Biochemist: The starting design is a nanobody against a tail assembly chaperone. How does it sit?

Target: MNADKFNRVIEEQLDRSSNVLLKKSTEYATDTDRLHNFKVAAALQGCDAKKALQGMMAKHTVSIYDMCNSNDIFGEEMWNEKITDHINYLLLLQAVVTEEREKMQEDPTATALESAVAYAE

Nanobody: QVQLQESGGGLVQAGDSLRLSCAASGRTSSIETMGWFRQAPGKEREFVAASTLTTKYADSVKGRFTISRNNAKNTVYLQMNSLKPEDTAVYYCVASERILLFLGRYPDEYEYWGQGTQVTVSS

Structure prediction before any mutation:
Amino acid sequence: MNADKFNRVIEEQLDRSSNVLLKKSTEYATDTDRLHNFKVAAALQGCDAKKALQGMMAKHTVSIYDMCNSNDIFGEEMWNEKITDHINYLLLLQAVVTEEREKMQEDPTATALESAVAYAE
Amino acid sequence: QVQLQESGGGLVQAGDSLRLSCAASGRTSSIETMGWFRQAPGKEREFVAASTLTTKYADSVKGRFTISRNNAKNTVYLQMNSLKPEDTAVYYCVASERILLFLGRYPDEYEYWGQGTQVTVSS
């Protein structure tokens, strides 16, 4: 695959993901917290948001592995859907991890950890 | 459906400025990306600029042209400064219902096209 075609394939995928995640959501009452579902799931399970997200993502990971291991031929629409779902959960994980890191920076323990990491380099 | 109407084209001298406008009508709430293409005589349609969540420009116009939008009026503008004879073309307003953040440089990515407005830059 030449560089121009490769770049186009990647750009199309990134825009598919962007159109799902960056358009205004209408499925839930709150536009104020894009991570609402993961926080509710975490509260219901007694865990943090990244563990709740991991649990919700697991079926999408399995779907990709099953499709890759199958001898069946899948259509473009199904590949686009499953790949987009998996990528989007990883992008949401990035948002969850970012929010948790920012909360740790308000804690003196998080500041001490950052100093220890810098020293170890 | 969405209809696009360009205005502001004309004849100017090299070094002059010109401002194009494009008004969108119809189902304008579905529009995520607006932009501009141009076509010089005997050439293919060429990307000029696009506005979605961010703005993008062709290398040939970067620093000289500025795209802006007035969402309340469903209007996109192209401010063209330091015009050159090479900028002579029919300028087309374009729109898409998709966010074209990484895409947006190819004509087949846009569902809606205006009729075009002529810009002529003389030496």

Structural biologist: All structures and binding effects here are computed, not measured. Numbering is sequential along each chain. The nanobody's CDR3 loop lies along a helical stretch of the target, its backbone hydrogen-bonding to target Asp15, Asn19 and Lys23. Binder Ile99, Phe102 and Leu103 rest against this surface. At one end, binder Asp108 and Glu109 form salt bridges with target Arg8. At the other, Glu32 in CDR1 meets target Lys23, and Leu53 in CDR2 meets target Leu22.

Biochemist: Which way does affinity shift with serine in place of Ile99 and asparagine in place of Phe102?

Structural biologist: Sharply downward, by prediction. Ile99 lies against target Asn19, Leu22 and Lys23, and Phe102 against target Glu11, Leu14 and Asp15. With smaller, polar replacements, no reliable binding arrangement emerges. Lost hydrophobic contact is a plausible cause, though neither swap can be blamed alone. The starting design remains the baseline.

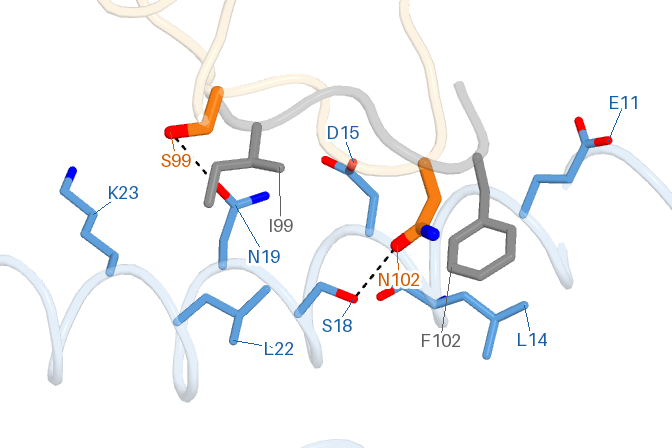
Serine and asparagine in place of Ile99 and Phe102 near target Leu14, Asp15 and Leu22, with old side chains gray, new ones orange and target residues blue. Each close-up shows one of several predicted models, with close polar atoms joined by dashes; a bond that most other predictions lack is treated as absent in the text.

Biochemist: How does a candidate with tyrosine in place of Glu32 and threonine in place of Leu103 rank?

Structural biologist: Above the baseline in predicted binding, so both swaps carry forward. Tyr32 keeps the contact with target Lys23 and also touches and hydrogen-bonds to target Thr26. Thr103 gives up leucine's contact with target Arg8, but its hydroxyl bonds to target Asp15. Either new bond could help, even as binder Ile99 stops resting against target Asn19.

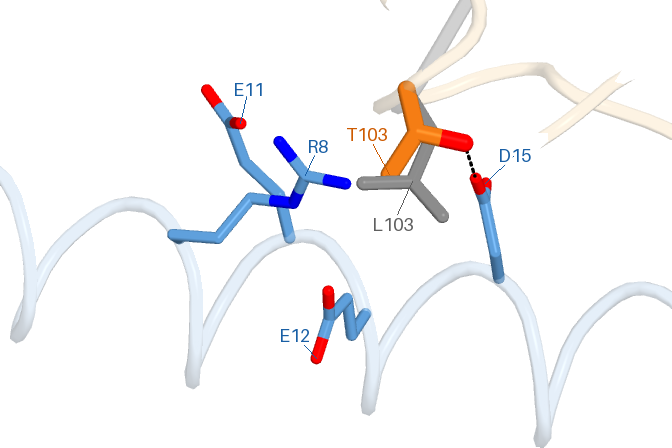
Threonine in place of Leu103, beside target Arg8, Glu11, Glu12 and Asp15.

Biochemist: Does arginine in place of Tyr32 make a better binder?

Structural biologist: No, it is predicted worse, and tyrosine stays. Arginine only grazes the target and loses the bond to its Thr26. Binder Glu97 and Ile99 also lose their contacts with target Lys23, perhaps because a nearby positive charge displaces that lysine.

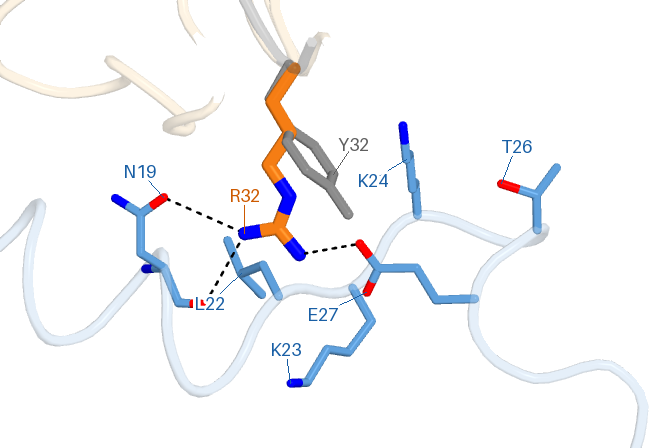
Arginine in place of Tyr32, near target Leu22, Lys23, Thr26 and Glu27.

Biochemist: Where does tyrosine in place of Arg98, in CDR3, move affinity?

Structural biologist: In neither direction; predicted affinity is about the same, and the baseline stands. Arginine hardly reaches the target, whereas tyrosine settles against target Asn19, a contact that apparently adds little.

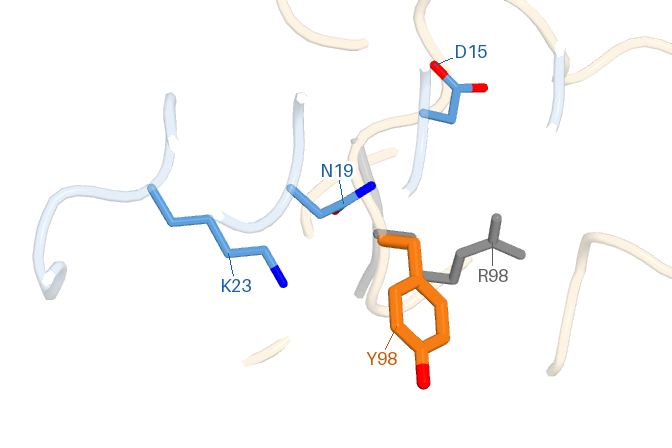
Tyrosine in place of Arg98, with target Asp15, Asn19 and Lys23.

Biochemist: Where would you rank aspartate in place of Tyr32 with proline in place of Thr103?

Structural biologist: Far below the baseline in modelled binding, so neither is kept. The candidate has no dependable placement on the target. Proline lacks both the backbone NH and the hydroxyl that threonine can offer target Asp15, and aspartate may be too short to replace tyrosine against target Lys23 and Thr26.

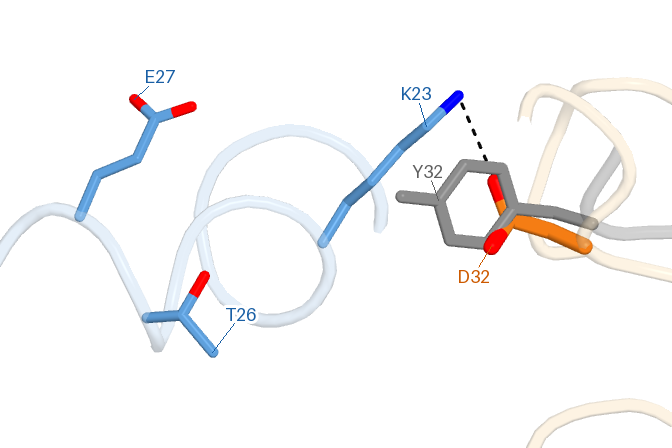
Aspartate in place of Tyr32, near target Lys23, Thr26 and Glu27.

Biochemist: Is binding better with glutamine in place of Arg98 and arginine in place of Leu100?

Structural biologist: Yes, it is predicted better, and this becomes the baseline. Gln98 rests against target Asn19, while Arg100, like the leucine before it, only brushes target Asp15. Moving a positive charge along CDR3 might suit that acidic area, but the contacts don't explain the gain: tyrosine at 98 also reaches target Asn19, without benefit.

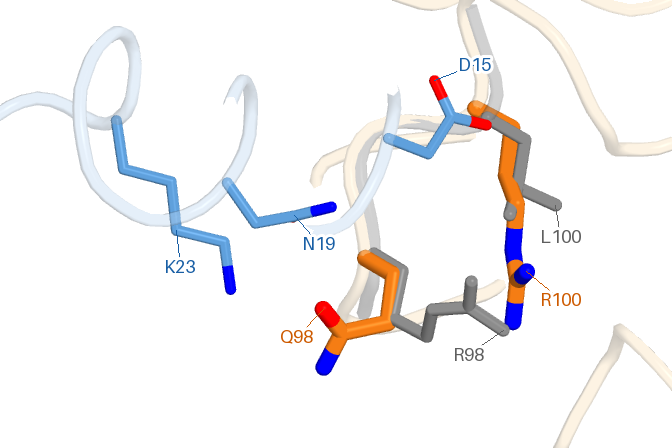
Glutamine and arginine in place of Arg98 and Leu100, with target Asp15, Asn19 and Lys23.

Biochemist: What happens to affinity with aspartate in place of Glu97 and phenylalanine in place of Leu101?

Structural biologist: It is expected to drop steeply, so both are discarded. The original CDR3 residues make backbone hydrogen bonds to target Lys23 and Asp15, respectively, and the candidate cannot be placed with confidence. Their side chains may help shape the loop for those bonds.

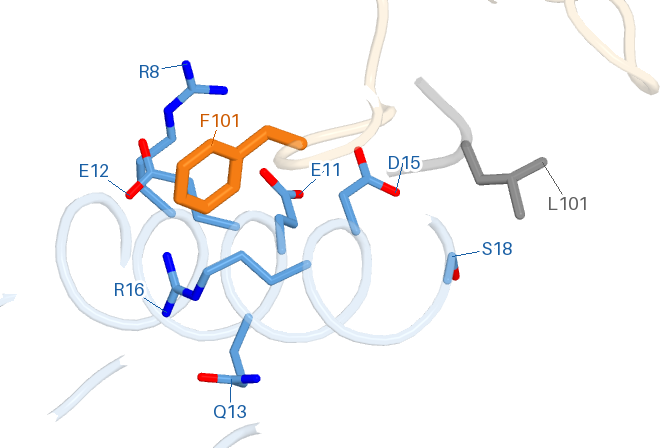
Phenylalanine in place of Leu101, laid onto the earlier design's pose near target Glu12, Asp15 and Arg16.

Biochemist: How does glutamate in place of both Tyr32 and Leu101 compare?

Structural biologist: Level with the baseline in predicted binding, so it isn't adopted. In this baseline, Tyr32 contacts only target Lys23. Glutamate does that too, and bonds to the backbone of target Lys24. Glu101 preserves the backbone bond to target Asp15. Binder Ile99 gains contact with target Sser18 while binder Thr103 stops resting against target Asp15, so small effects may cancel.

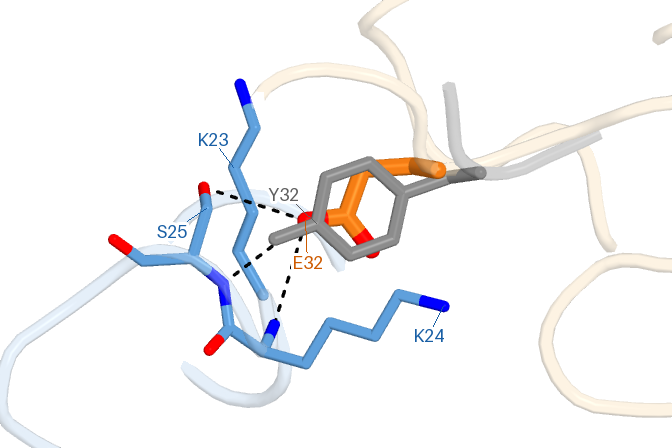
Glutamate in place of Tyr32, beside target Lys23, Lys24 and Ser25.

Biochemist: Do proline in place of Ile99 and aspartate in place of Phe102 improve binding?

Structural biologist: No, the prediction is far worse, with no trustworthy pose, and the baseline holds. Proline could disrupt the backbone bond to target Asn19, while aspartate would put negative charge where the aromatic ring meets target Glu11 and Asp15.

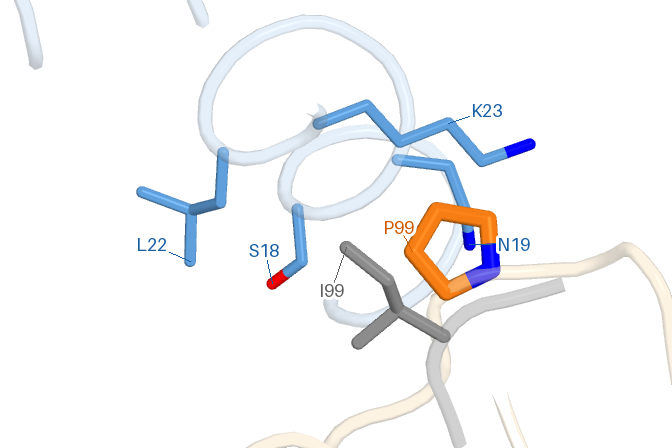
Proline in place of Ile99, laid onto the earlier design's pose near target Asn19, Leu22 and Lys23.

Biochemist: Which way does lysine in place of Glu109 push affinity?

Structural biologist: Upward, by prediction, and the swap joins the baseline. This CDR3 position trades its salt bridge with target Arg8 for one with target Glu12. Binder Arg105 also gains a salt bridge, and binder Tyr106 a hydrogen bond, both with target Glu11. Together these seem to outweigh having lysine near the like charge of target Arg8.

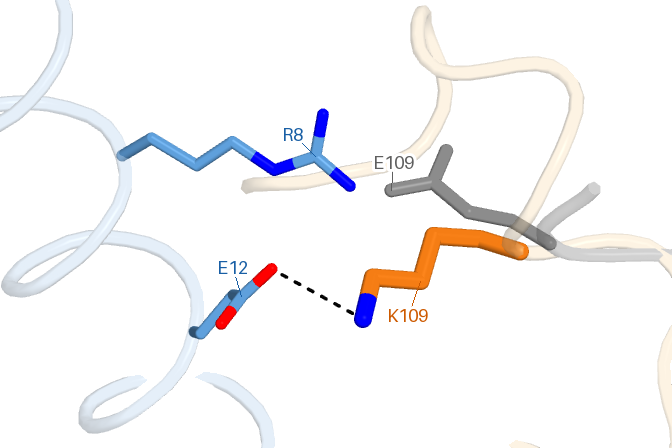
Lysine in place of Glu109, with target Arg8 and Glu12.

Biochemist: How do you rank phenylalanine in place of Leu101 with isoleucine in place of Thr103?

Structural biologist: Far below the baseline in computed binding, so both are dropped. Both backbone bonds to target Asp15 survive, and isoleucine covers the same residues as threonine, but the hydroxyl's bond is gone. That loss may matter, although phenylalanine at 101 now appears in two poor candidates and could also be responsible.

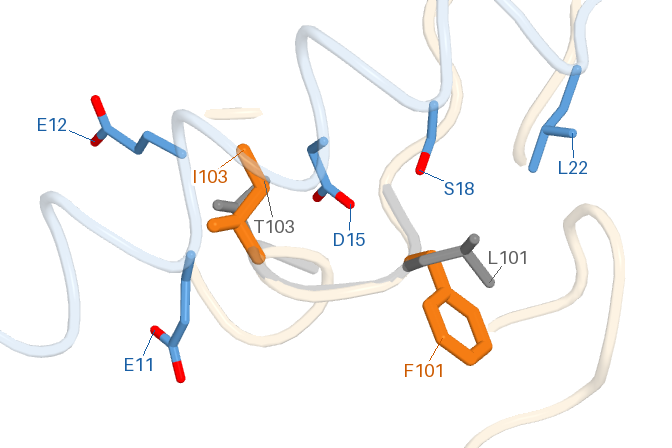
Phenylalanine and isoleucine in place of Leu101 and Thr103, near target Glu11, Glu12 and Asp15.

Biochemist: Is the candidate with histidine in place of Ile99 the better binder?

Structural biologist: No, it is predicted worse, and isoleucine stays. Histidine keeps the backbone bond and the contacts with target Asn19 and Leu22, but loses target Lys23. An aliphatic side chain probably fits that lysine's hydrocarbon stem better than a polar ring does.

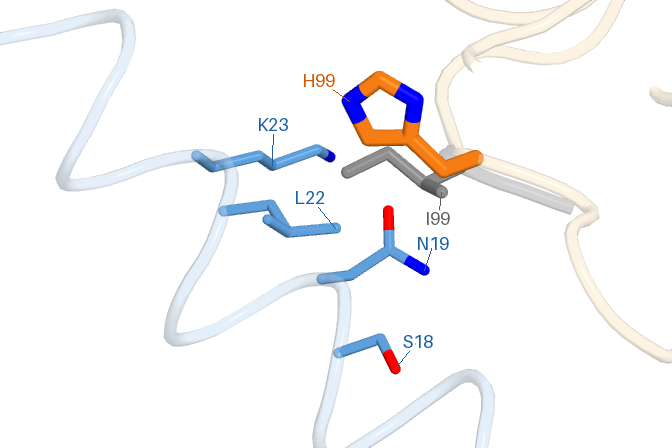
Histidine in place of Ile99, beside target Asn19, Leu22 and Lys23.

Biochemist: How does affinity shift with glutamate in place of Asp108?

Structural biologist: Predicted affinity falls a long way, so aspartate remains. The salt bridge with target Arg8 persists, but binder Lys109 no longer lies against target Glu12. The extra methylene may disturb this end of CDR3, though the contacts hardly account for so large a drop.

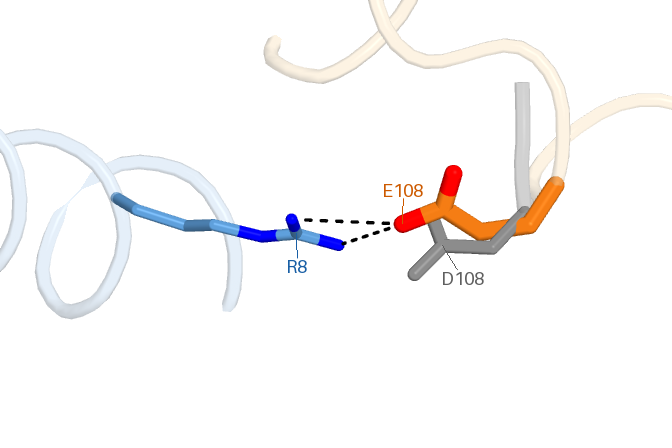
Glutamate in place of Asp108, with target Arg8.

Biochemist: Where does histidine in place of Ile99 rank when paired with arginine in place of Phe102?

Structural biologist: Below the baseline in predicted binding, so neither carries forward. Arg102 retains phenylalanine's contacts, adding a salt bridge with target Asp15 and hydrogen bonds to target Ser18 and the backbone of target Leu14. His99 again misses target Lys23. Since histidine alone is also unfavorable, arginine isn't shown to be harmful.

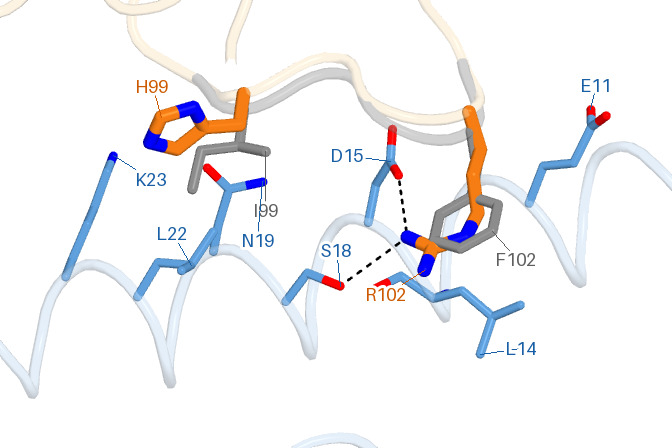
Histidine and arginine in place of Ile99 and Phe102, near target Leu14, Asp15, Ser18 and Lys23.

Biochemist: Does lysine in place of Tyr106 give a better binder?

Structural biologist: No, it is predicted far worse, and tyrosine is retained. Lysine still touches target Arg8 but loses the hydrogen bond to target Glu11. The salt bridges from binder Arg105 and Asp108 vanish too, suggesting that the ring organizes its CDR3 neighbors.

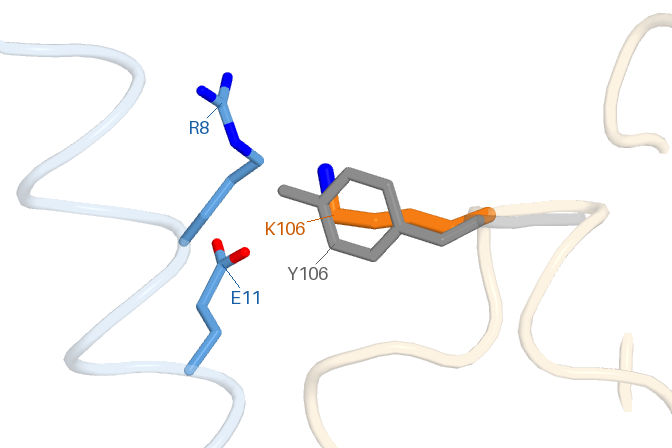
Lysine in place of Tyr106, beside target Arg8 and Glu11.

Biochemist: Which way does affinity go with glycine in place of Leu53 and leucine in place of Ile99?

Structural biologist: Neither way; it is expected to stay about level, leaving the baseline unchanged. Leu99 reproduces isoleucine's contacts, while Gly53 loses touch with target Leu22. That CDR2 contact looks dispensable, unless leucine at 99 compensates.

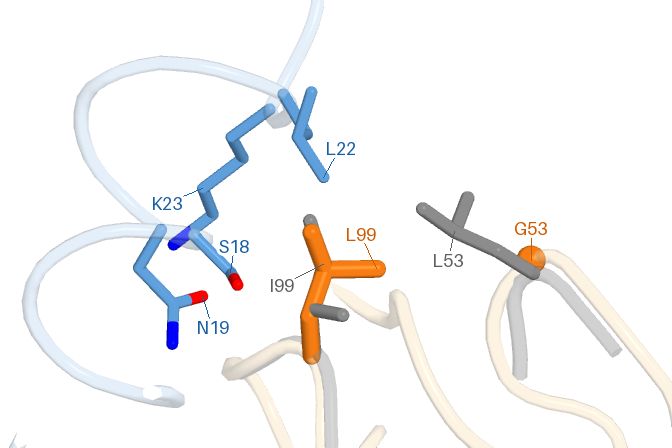
Glycine and leucine in place of Leu53 and Ile99, near target Asn19, Leu22 and Lys23.

Biochemist: Which design comes out best overall?

Structural biologist: The one carrying Tyr32, Gln98, Arg100, Thr103 and Lys109. It is predicted to bind far better than the start, with moderate confidence in its modelled interface.

Its sequence: QVQLQESGGGLVQAGDSLRLSCAASGRTSSIYTMGWFRQAPGKEREFVAASTLTTKYADSVKGRFTISRNNAKNTVYLQMNSLKPEDTAVYYCVASEQIRLFTGRYPDKYEYWGQGTQVTVSS

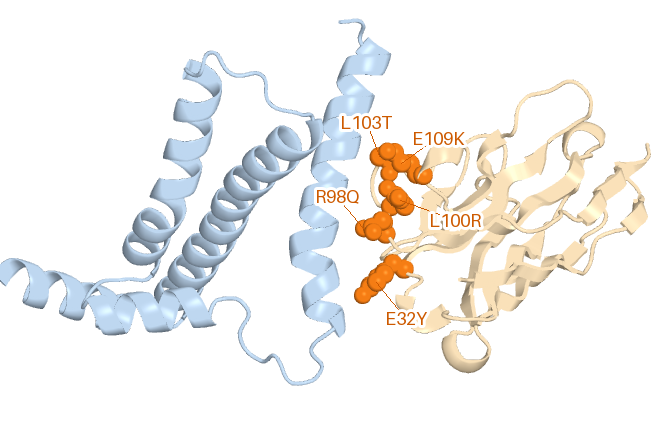
The whole final complex, with the target pale blue, the binder pale orange and side chains that differ from the start as orange spheres.

Biochemist: So what does this target want from a binder?

Structural biologist: The predictions favor a CDR3 whose backbone bonds to target Asp15, Asn19 and Lys23. On the binder, they favor an aliphatic side chain at 99, probably a large one at 102, and a small hydroxyl-bearing one at 103, though the evidence at 102 and 103 comes from paired swaps. Around target Arg8, Glu11 and Glu12, they favor binder Arg105, Tyr106, the short Asp108 and a positive Lys109. Binder position 32 appears to accept tyrosine or glutamate, and Gln98 with Arg100 is favored as a pair.

They disfavor arginine at 32, histidine at 99, lysine at 106 and glutamate at 108, along with combinations that put proline at 99 or 103, phenylalanine at 101, or small polar residues at both 99 and 102.